# Minibinder substitutions against a MarR family regulator

The target was a MarR family DNA-binding transcriptional regulator from Lactobacillaceae, possibly a single domain of it. The site was mostly helical, with a short strand and neighbouring loops at one end.

Target sequence: MTATDRILIELNSFIQTYATTAELVAKQSLDSTNISTTQGHLLMLLAKQPQTNRDLAQTMHLSKPAITKALKSLTSQGYITGQTSQIDKRQIEFQLTKAGLALAHRHLQAHTEIHQAIDQALNQFDTNQQNTIQEFLTKMNAIARKDPS

Starting minibinder, 71 residues: MSRFEELKARSDRLAEYIKRGLGPGLAMYAYQFDVIKGAYLSAVKNKYSEDYIEAANDLMEDILNEAEASQ

The two are predicted to dock like this:
Amino acid sequence: MTATDRILIELNSFIQTYATTAELVAKQSLDSTNISTTQGHLLMLLAKQPQTNRDLAQTMHLSKPAITKALKSLTSQGYITGQTSQIDKRQIEFQLTKAGLALAHRHLQAHTEIHQAIDQALNQFDTNQQNTIQEFLTKMNAIARKDPS
Amino acid sequence: MSRFEELKARSDRLAEYIKRGLGPGLAMYAYQFDVIKGAYLSAVKNKYSEDYIEAANDLMEDILNEAEASQ
Repeated sequence: MTATDRILIELNSFIQTYATTAELVAKQSLDSTNISTTQGHLLMLLAKQPQTNRDLAQTMHLSKPAITKALKSLTSQGYITGQTSQIDKRQIEFQLTKAGLALAHRHLQAHTEIHQAIDQALNQFDTNQQNTIQEFLTKMNAIARKDPS
Repeated sequence: MSRFEELKARSDRLAEYIKRGLGPGLAMYAYQFDVIKGAYLSAVKNKYSEDYIEAANDLMEDILNEAEASQ
């Protein structure tokens, strides 16, 4: 069996394992809710401080309509509250409720667990080896593009 | 010392362990703590309810307890 064959076997196994484990853990942090992963990130941003819809749109690199829809959903479910900004009356400033803080923490914790597992695996490799792994993954991502190059 | 000051002191010791290269994996707990600390400080500044502030303190303590248990 060639090195290419062995690497493809491991890569396919990792994709199946990672997608199953990481997706389930992140989704489980939101399972008792009707909240998307994007909305989970919004809650984590709002944990740091109250923010306007404009600030959140800029940070998330999302359109104003997309942010407005996501924030309206979070408000209706009781995770955030909003008030007209005193600085700019065209903007709504949002803050977490207690329920929103708890959900932000659950989402944060799920992200930490996933990253910790990957970090533990990488710590078995020195810096040069980690750079080589990163370089290989970058090349593989280039292959995954739809157009041949 | 207030509850927050005690939790912050525990967090400072965690940061010292990380700075000395001790306890692999602790950096992610320090990150979690800093996020919830920010929520606590913001809640105090913006005069959020006492229930919210206590919940932030509870979360900070839970993070530190998990970090210590992971070692």

At the outset, the binder's second and third helices lay against the target helix bearing L101, H105, L108 and T112, and the loop between them reached target Q95. All structures here were predicted, and every change in binding was a model's estimate from those structures, not a measurement.

## 1. Y48->H + A56->H

This mutant was expected to reduce affinity sharply relative to the starting design. Binder Y48 had rested on target Q95, while A56 only grazed target L101. No reliable pose emerged with the histidines, so their contacts could not be read.

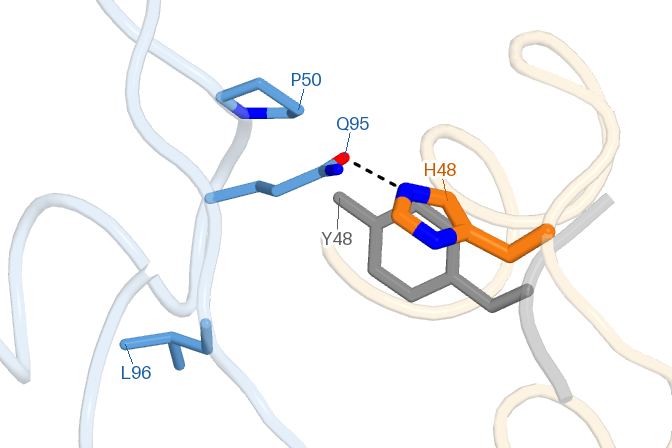
Y48->H near target P50, Q95 and L96, with the old side chain gray, the new one orange and target residues blue. The close-ups each come from a single predicted structure, whose polar contacts are dashed; the text goes by what most predictions agree on, which may be fewer bonds.

## 2. L26->Q + L59->N

A large loss of affinity was predicted, and the binder could not be placed with confidence. Binder L26 had no persistent target contact, but L59 had packed against target L101 and H105. Asparagine probably suited that greasy patch poorly, although losing either leucine could also have disturbed the binder's fold.

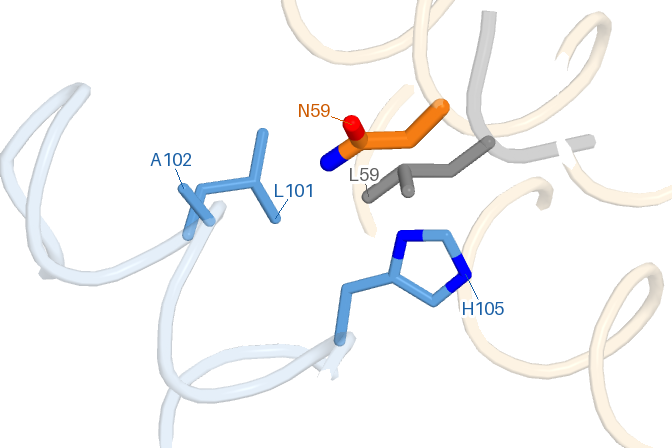
L59->N beside target L101, A102 and H105.

## 3. I36->M + Y48->R

Together these substitutions were expected to enhance affinity. Binder M36 lay against target H105, as isoleucine had. R48 kept the contact with target Q95 and added a hydrogen bond to the backbone of target L96, a natural partnership between a long donor side chain and a strand carbonyl. That bond may have helped, but the substitutions were not tested separately. Both were carried forward in the best design so far.

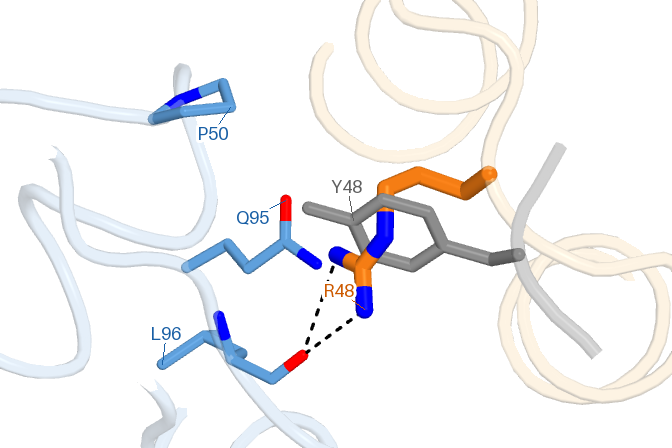
Y48->R beside target P50, Q95 and L96.

## 4. G38->Q + R48->E

The pair was expected to reduce affinity. Binder Q38 and V35 gained packing against the target's K48, but binder A39 left target A47. Binder E48 only brushed target Q95 and lost the bond to L96, as a carboxylate cannot donate to a backbone carbonyl. The losses apparently outweighed the new packing.

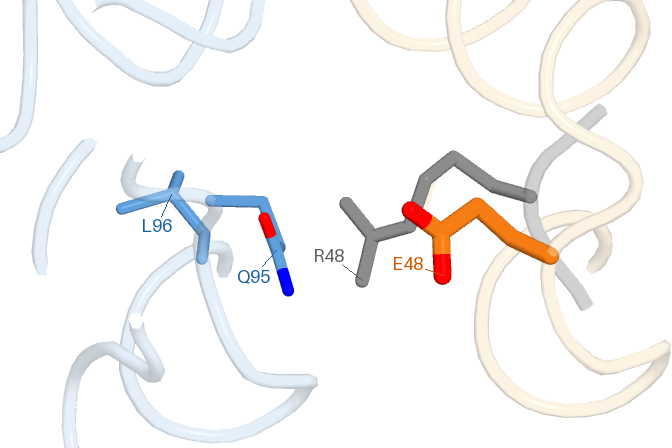
R48->E next to target Q95 and L96.

## 5. Y31->H + M36->H

Affinity was expected to fall with these histidines. Binder H36 still packed against target H105 and now hydrogen bonded to it. However, Y31 had by then covered target L108 and H115, whereas the smaller H31 scarcely reached L108. The added bond seemingly did not repay the lost aromatic packing.

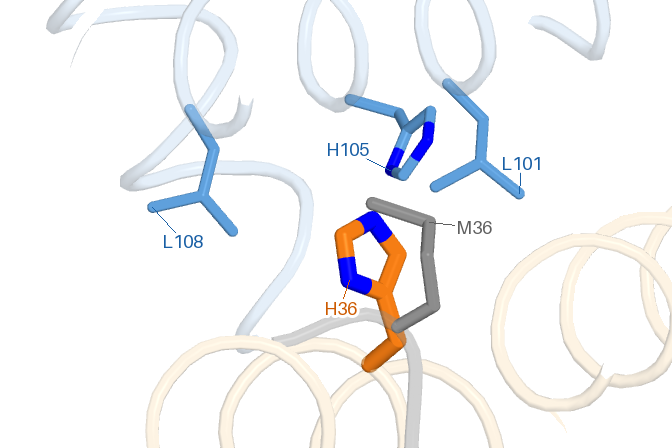
M36->H among target L101, H105 and L108.

## 6. Y31->L + I63->R

This combination was expected to reduce affinity. Binder L31 left target L108 and H115 and merely skimmed T112, suggesting that hydrophobicity could not replace tyrosine's reach. At binder position 63, arginine exchanged isoleucine's packing against target H105 for a hydrogen bond and leaned on Q109. Either change could have contributed.

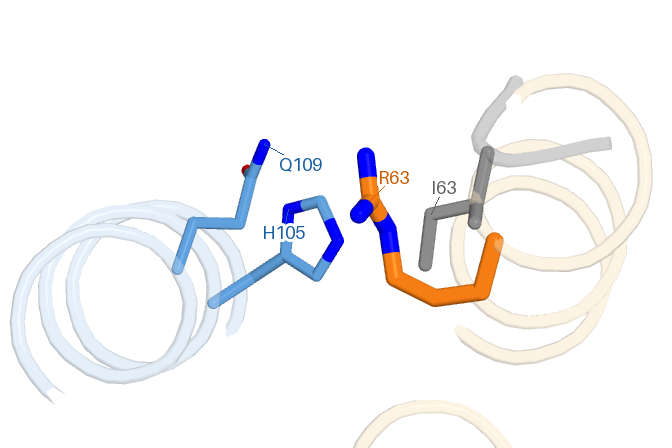
I63->R alongside target H105 and Q109.

## 7. G25->S + Y52->K

A steep drop in affinity was predicted, with no dependable pose. Binder G25 had only just touched target Q116, while Y52 had spread across target L96, T97, K98 and L101. Lysine removed that broad ring and probably put a positive charge near K98, though serine may also have strained the binder's loop.

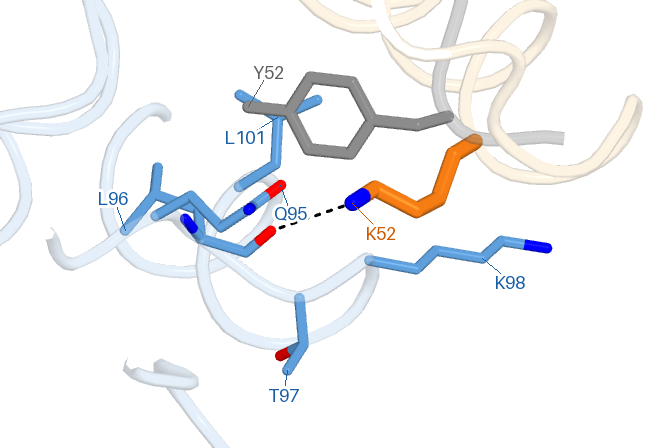
Y52->K by target Q95, L96, T97, K98 and L101.

## 8. Q32->L + A55->N

These substitutions were expected to reduce affinity greatly. Binder L32 packed against target L108 and T112 but could not make glutamine's hydrogen bond to the threonine, perhaps leaving its hydroxyl unsatisfied. N55 touched target K98 as alanine had, while nearby binder Y52 slipped off target L96. Either end of the interface could have been responsible.

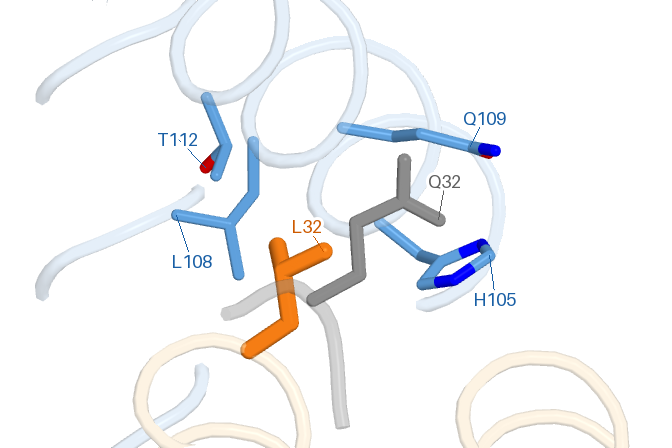
Q32->L facing target H105, L108, Q109 and T112.

## 9. A56->F + L59->I

The mutant was expected to bind far more weakly, and its placement was uncertain. Binder A56 had sat at the edge of target L101, with L59 against L101 and H105. As in the first mutant, a ring at 56 may have been too bulky, although isoleucine's branching close to the backbone could also have spoiled the fit.

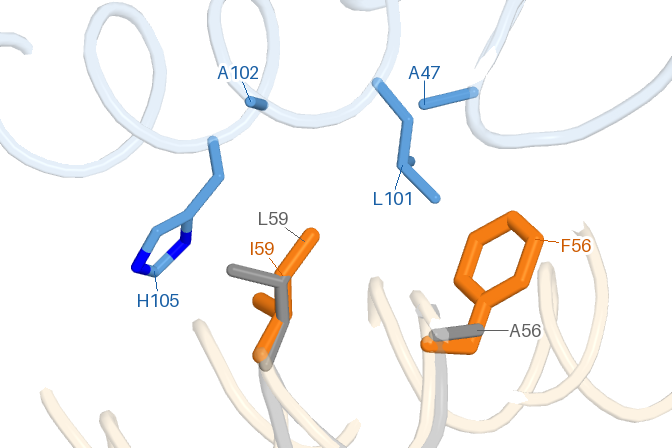
L59->I and A56->F near target A47, L101, A102 and H105.

## 10. M28->A + D62->E

An enhancement of affinity was expected from this pair. Binder M28 had packed against target T112 and Q116, and the smaller alanine reached H115 as well. The backbone of binder G25 gained a hydrogen bond to target Q116 and binder Y29 settled onto T112, although binder A39 lost target A47. Trimming the methionine plausibly let the helices approach more closely.

Binder E62 lightly touched target H105 and Q109, where aspartate had made no lasting contact, so it may have contributed too. Both substitutions were kept, making this the best design so far.

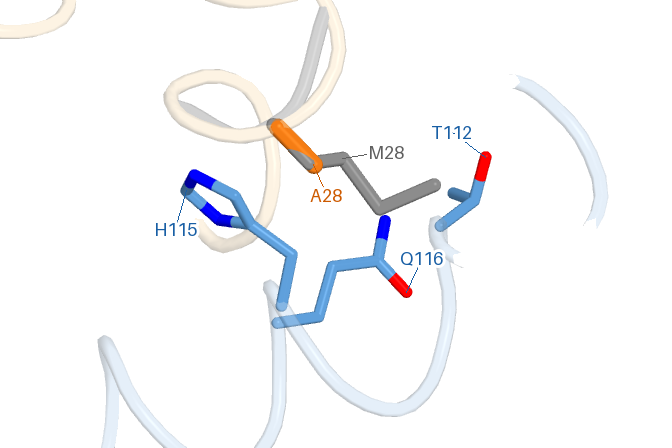
M28->A against target T112, H115 and Q116, with the old binder laid onto the new pose.

## 11. G21->V + L59->F

Affinity was expected to stay about the same. Binder position 21 remained away from the target. F59 preserved leucine's packing against target L101 and H105 and extended to A102, but binder G25 lost its bond to target Q116. The patch evidently had room for a ring, yet with no net gain the mutant was not adopted.

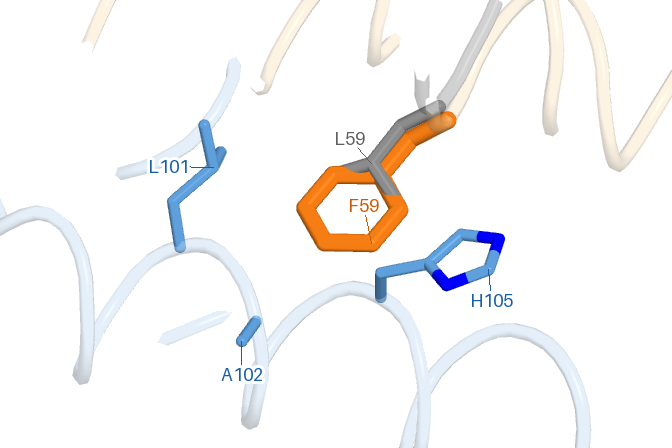
L59->F over target L101, A102 and H105.

## 12. A28->E + R48->T

This mutant was expected to reduce affinity severely and yielded no trustworthy pose. Glutamate put bulk and charge where binder A28 had nestled against target T112, H115 and Q116. Threonine was probably too short to reproduce the bond from binder R48 to target L96, so both ends may have suffered.

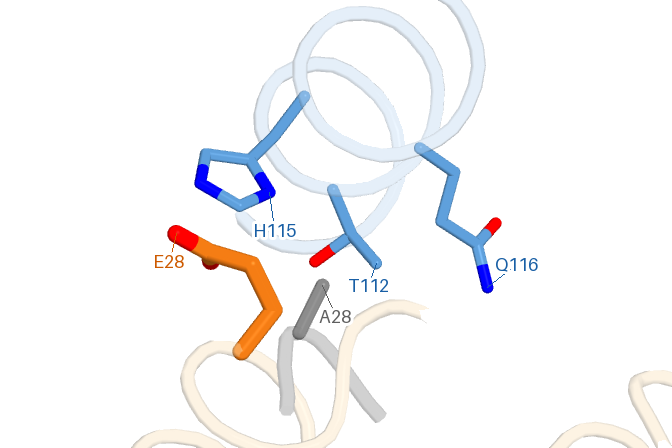
A28->E near target T112, H115 and Q116.

## 13. Q32->M + R48->L

Much lower affinity was predicted for these hydrophobic replacements. Binder M32 packed against target L108 and Q109, and L48 against target Q95, but the hydrogen bonds to target T112 and L96 were gone. As with leucine at 32, nonpolar contact seemed a poor substitute for glutamine's amide, though neither replacement was tested alone.

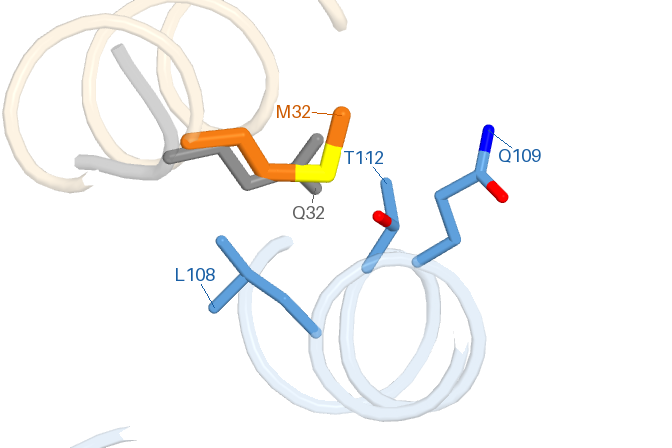
Q32->M beside target L108, Q109 and T112.

## 14. Y31->G + E62->K

The substitutions were expected to reduce affinity. Binder K62 packed against target H105, which glutamate had only grazed, but G31 gave up tyrosine's hold on target L108 and H115. Glycine also tends to destabilize helices. Lost packing at 31 was the likelier cause, consistent with the histidine and leucine mutants.

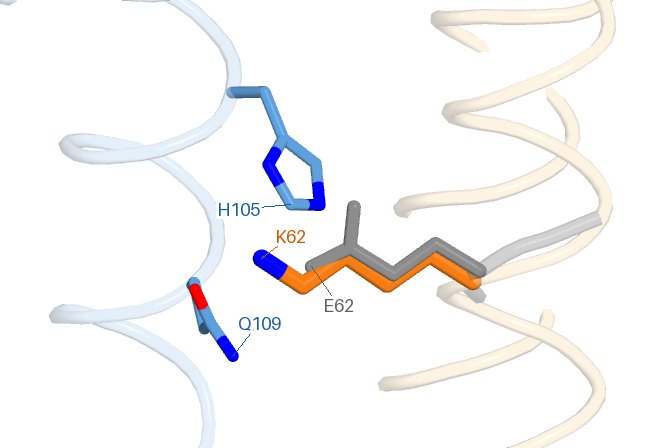
E62->K next to target H105 and Q109.

## 15. Y29->A + R48->N

Here the expected reduction in affinity was large. Binder A29 no longer reached target T112, and N48 barely met target Q95, without bonding to L96. The hydrogen bonds from binder G25 to target Q116 and binder E66 to target Q109 also disappeared, suggesting that the shorter side chains loosened the wider interface.

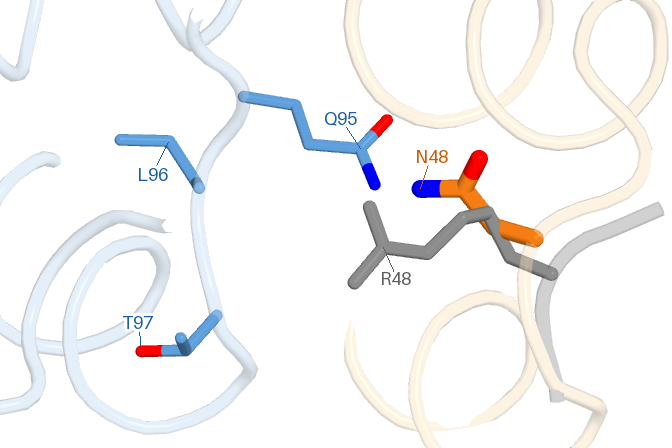
R48->N near target Q95, L96 and T97.

## 16. Y29->H + R48->Q

This pair was expected to reduce affinity. Binder H29 left target T112 for a glancing contact with Q116, and Q48 made only light contact with target Q95 and L96, lacking arginine's backbone bond. New packing between binder A27 and target D119 apparently did not compensate.

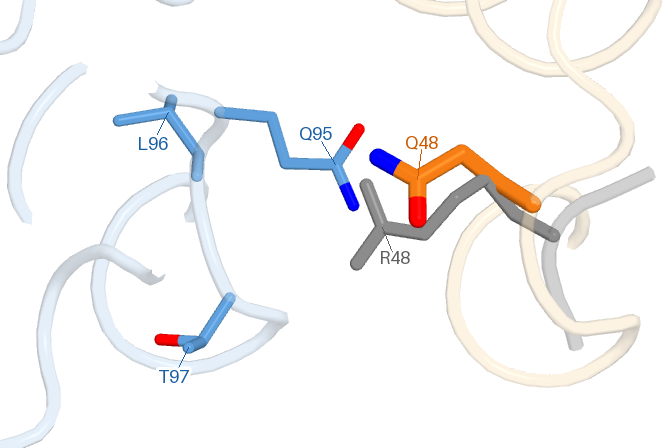
R48->Q by target Q95, L96 and T97.

## 17. V35->I + R48->Q

The mutant was expected to leave affinity essentially unchanged and was not adopted. Binder I35 touched target A47, K48 and L108, just as valine had, while Q48 again only brushed target Q95 and L96. Either isoleucine offset the missing bond in a way the contacts did not reveal, or glutamine cost little and the previous loss came mainly from Y29->H.

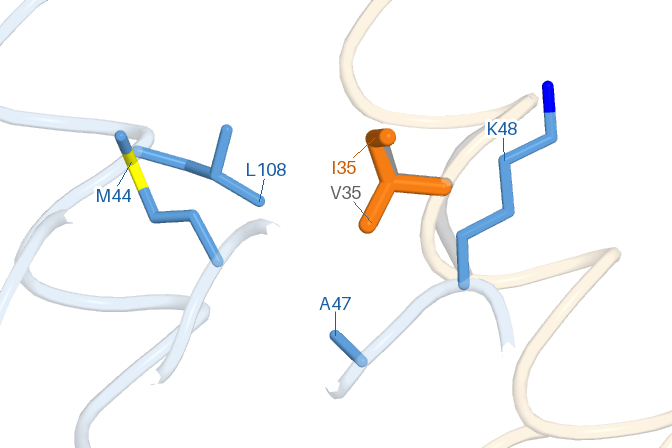
V35->I among target M44, A47, K48 and L108.

## The final design and what the target favored

The best design overall was mutant 10, carrying M28->A + I36->M + Y48->R + D62->E. Its interface was confidently modelled, and it was expected to enhance affinity greatly over the start.

Final sequence: MSRFEELKARSDRLAEYIKRGLGPGLAAYAYQFDVMKGAYLSAVKNKRSEDYIEAANDLMEEILNEAEASQ

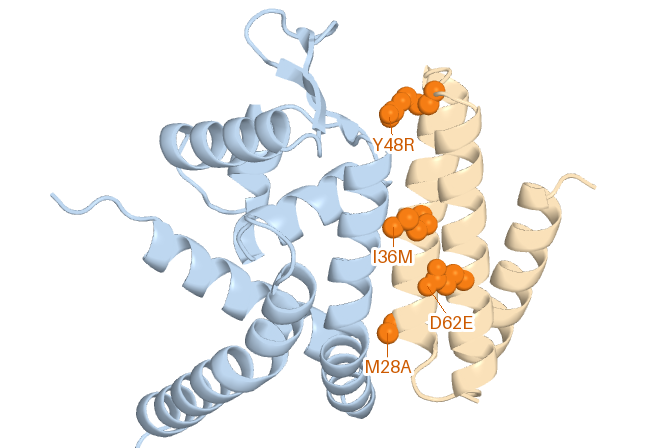
The final complex, with the target pale blue, the binder pale orange and side chains that differ from the start as orange spheres.

Since every substitution came paired, individual preferences remained inferences. The predictions favored hydrophobic cover along the target helix: binder Y52 over target T97, K98 and L101, M36 and leucine or phenylalanine at 59 against L101 and H105, I63 on H105, and Y31 across L108 and H115. Valine or isoleucine at binder 35 bridged target A47, K48 and L108. At the far end, a small residue at binder 28 and tyrosine at 29 suited the surface around target T112.

The favored polar contacts were binder Q32 to target T112 and binder R48 to the target L96 backbone, although glutamine at 48 was tolerated alongside I35. The final interface also held hydrogen bonds from binder G25 to target Q116 and binder E66 to target Q109, and a salt bridge from binder D34 to target K48.

On the binder, the predictions argued against shrinking Y29 or Y31, making 32 nonpolar, and placing glutamate at 28, a short, acidic or aliphatic residue at 48, lysine at 52, a ring at 56, or asparagine or isoleucine at 59.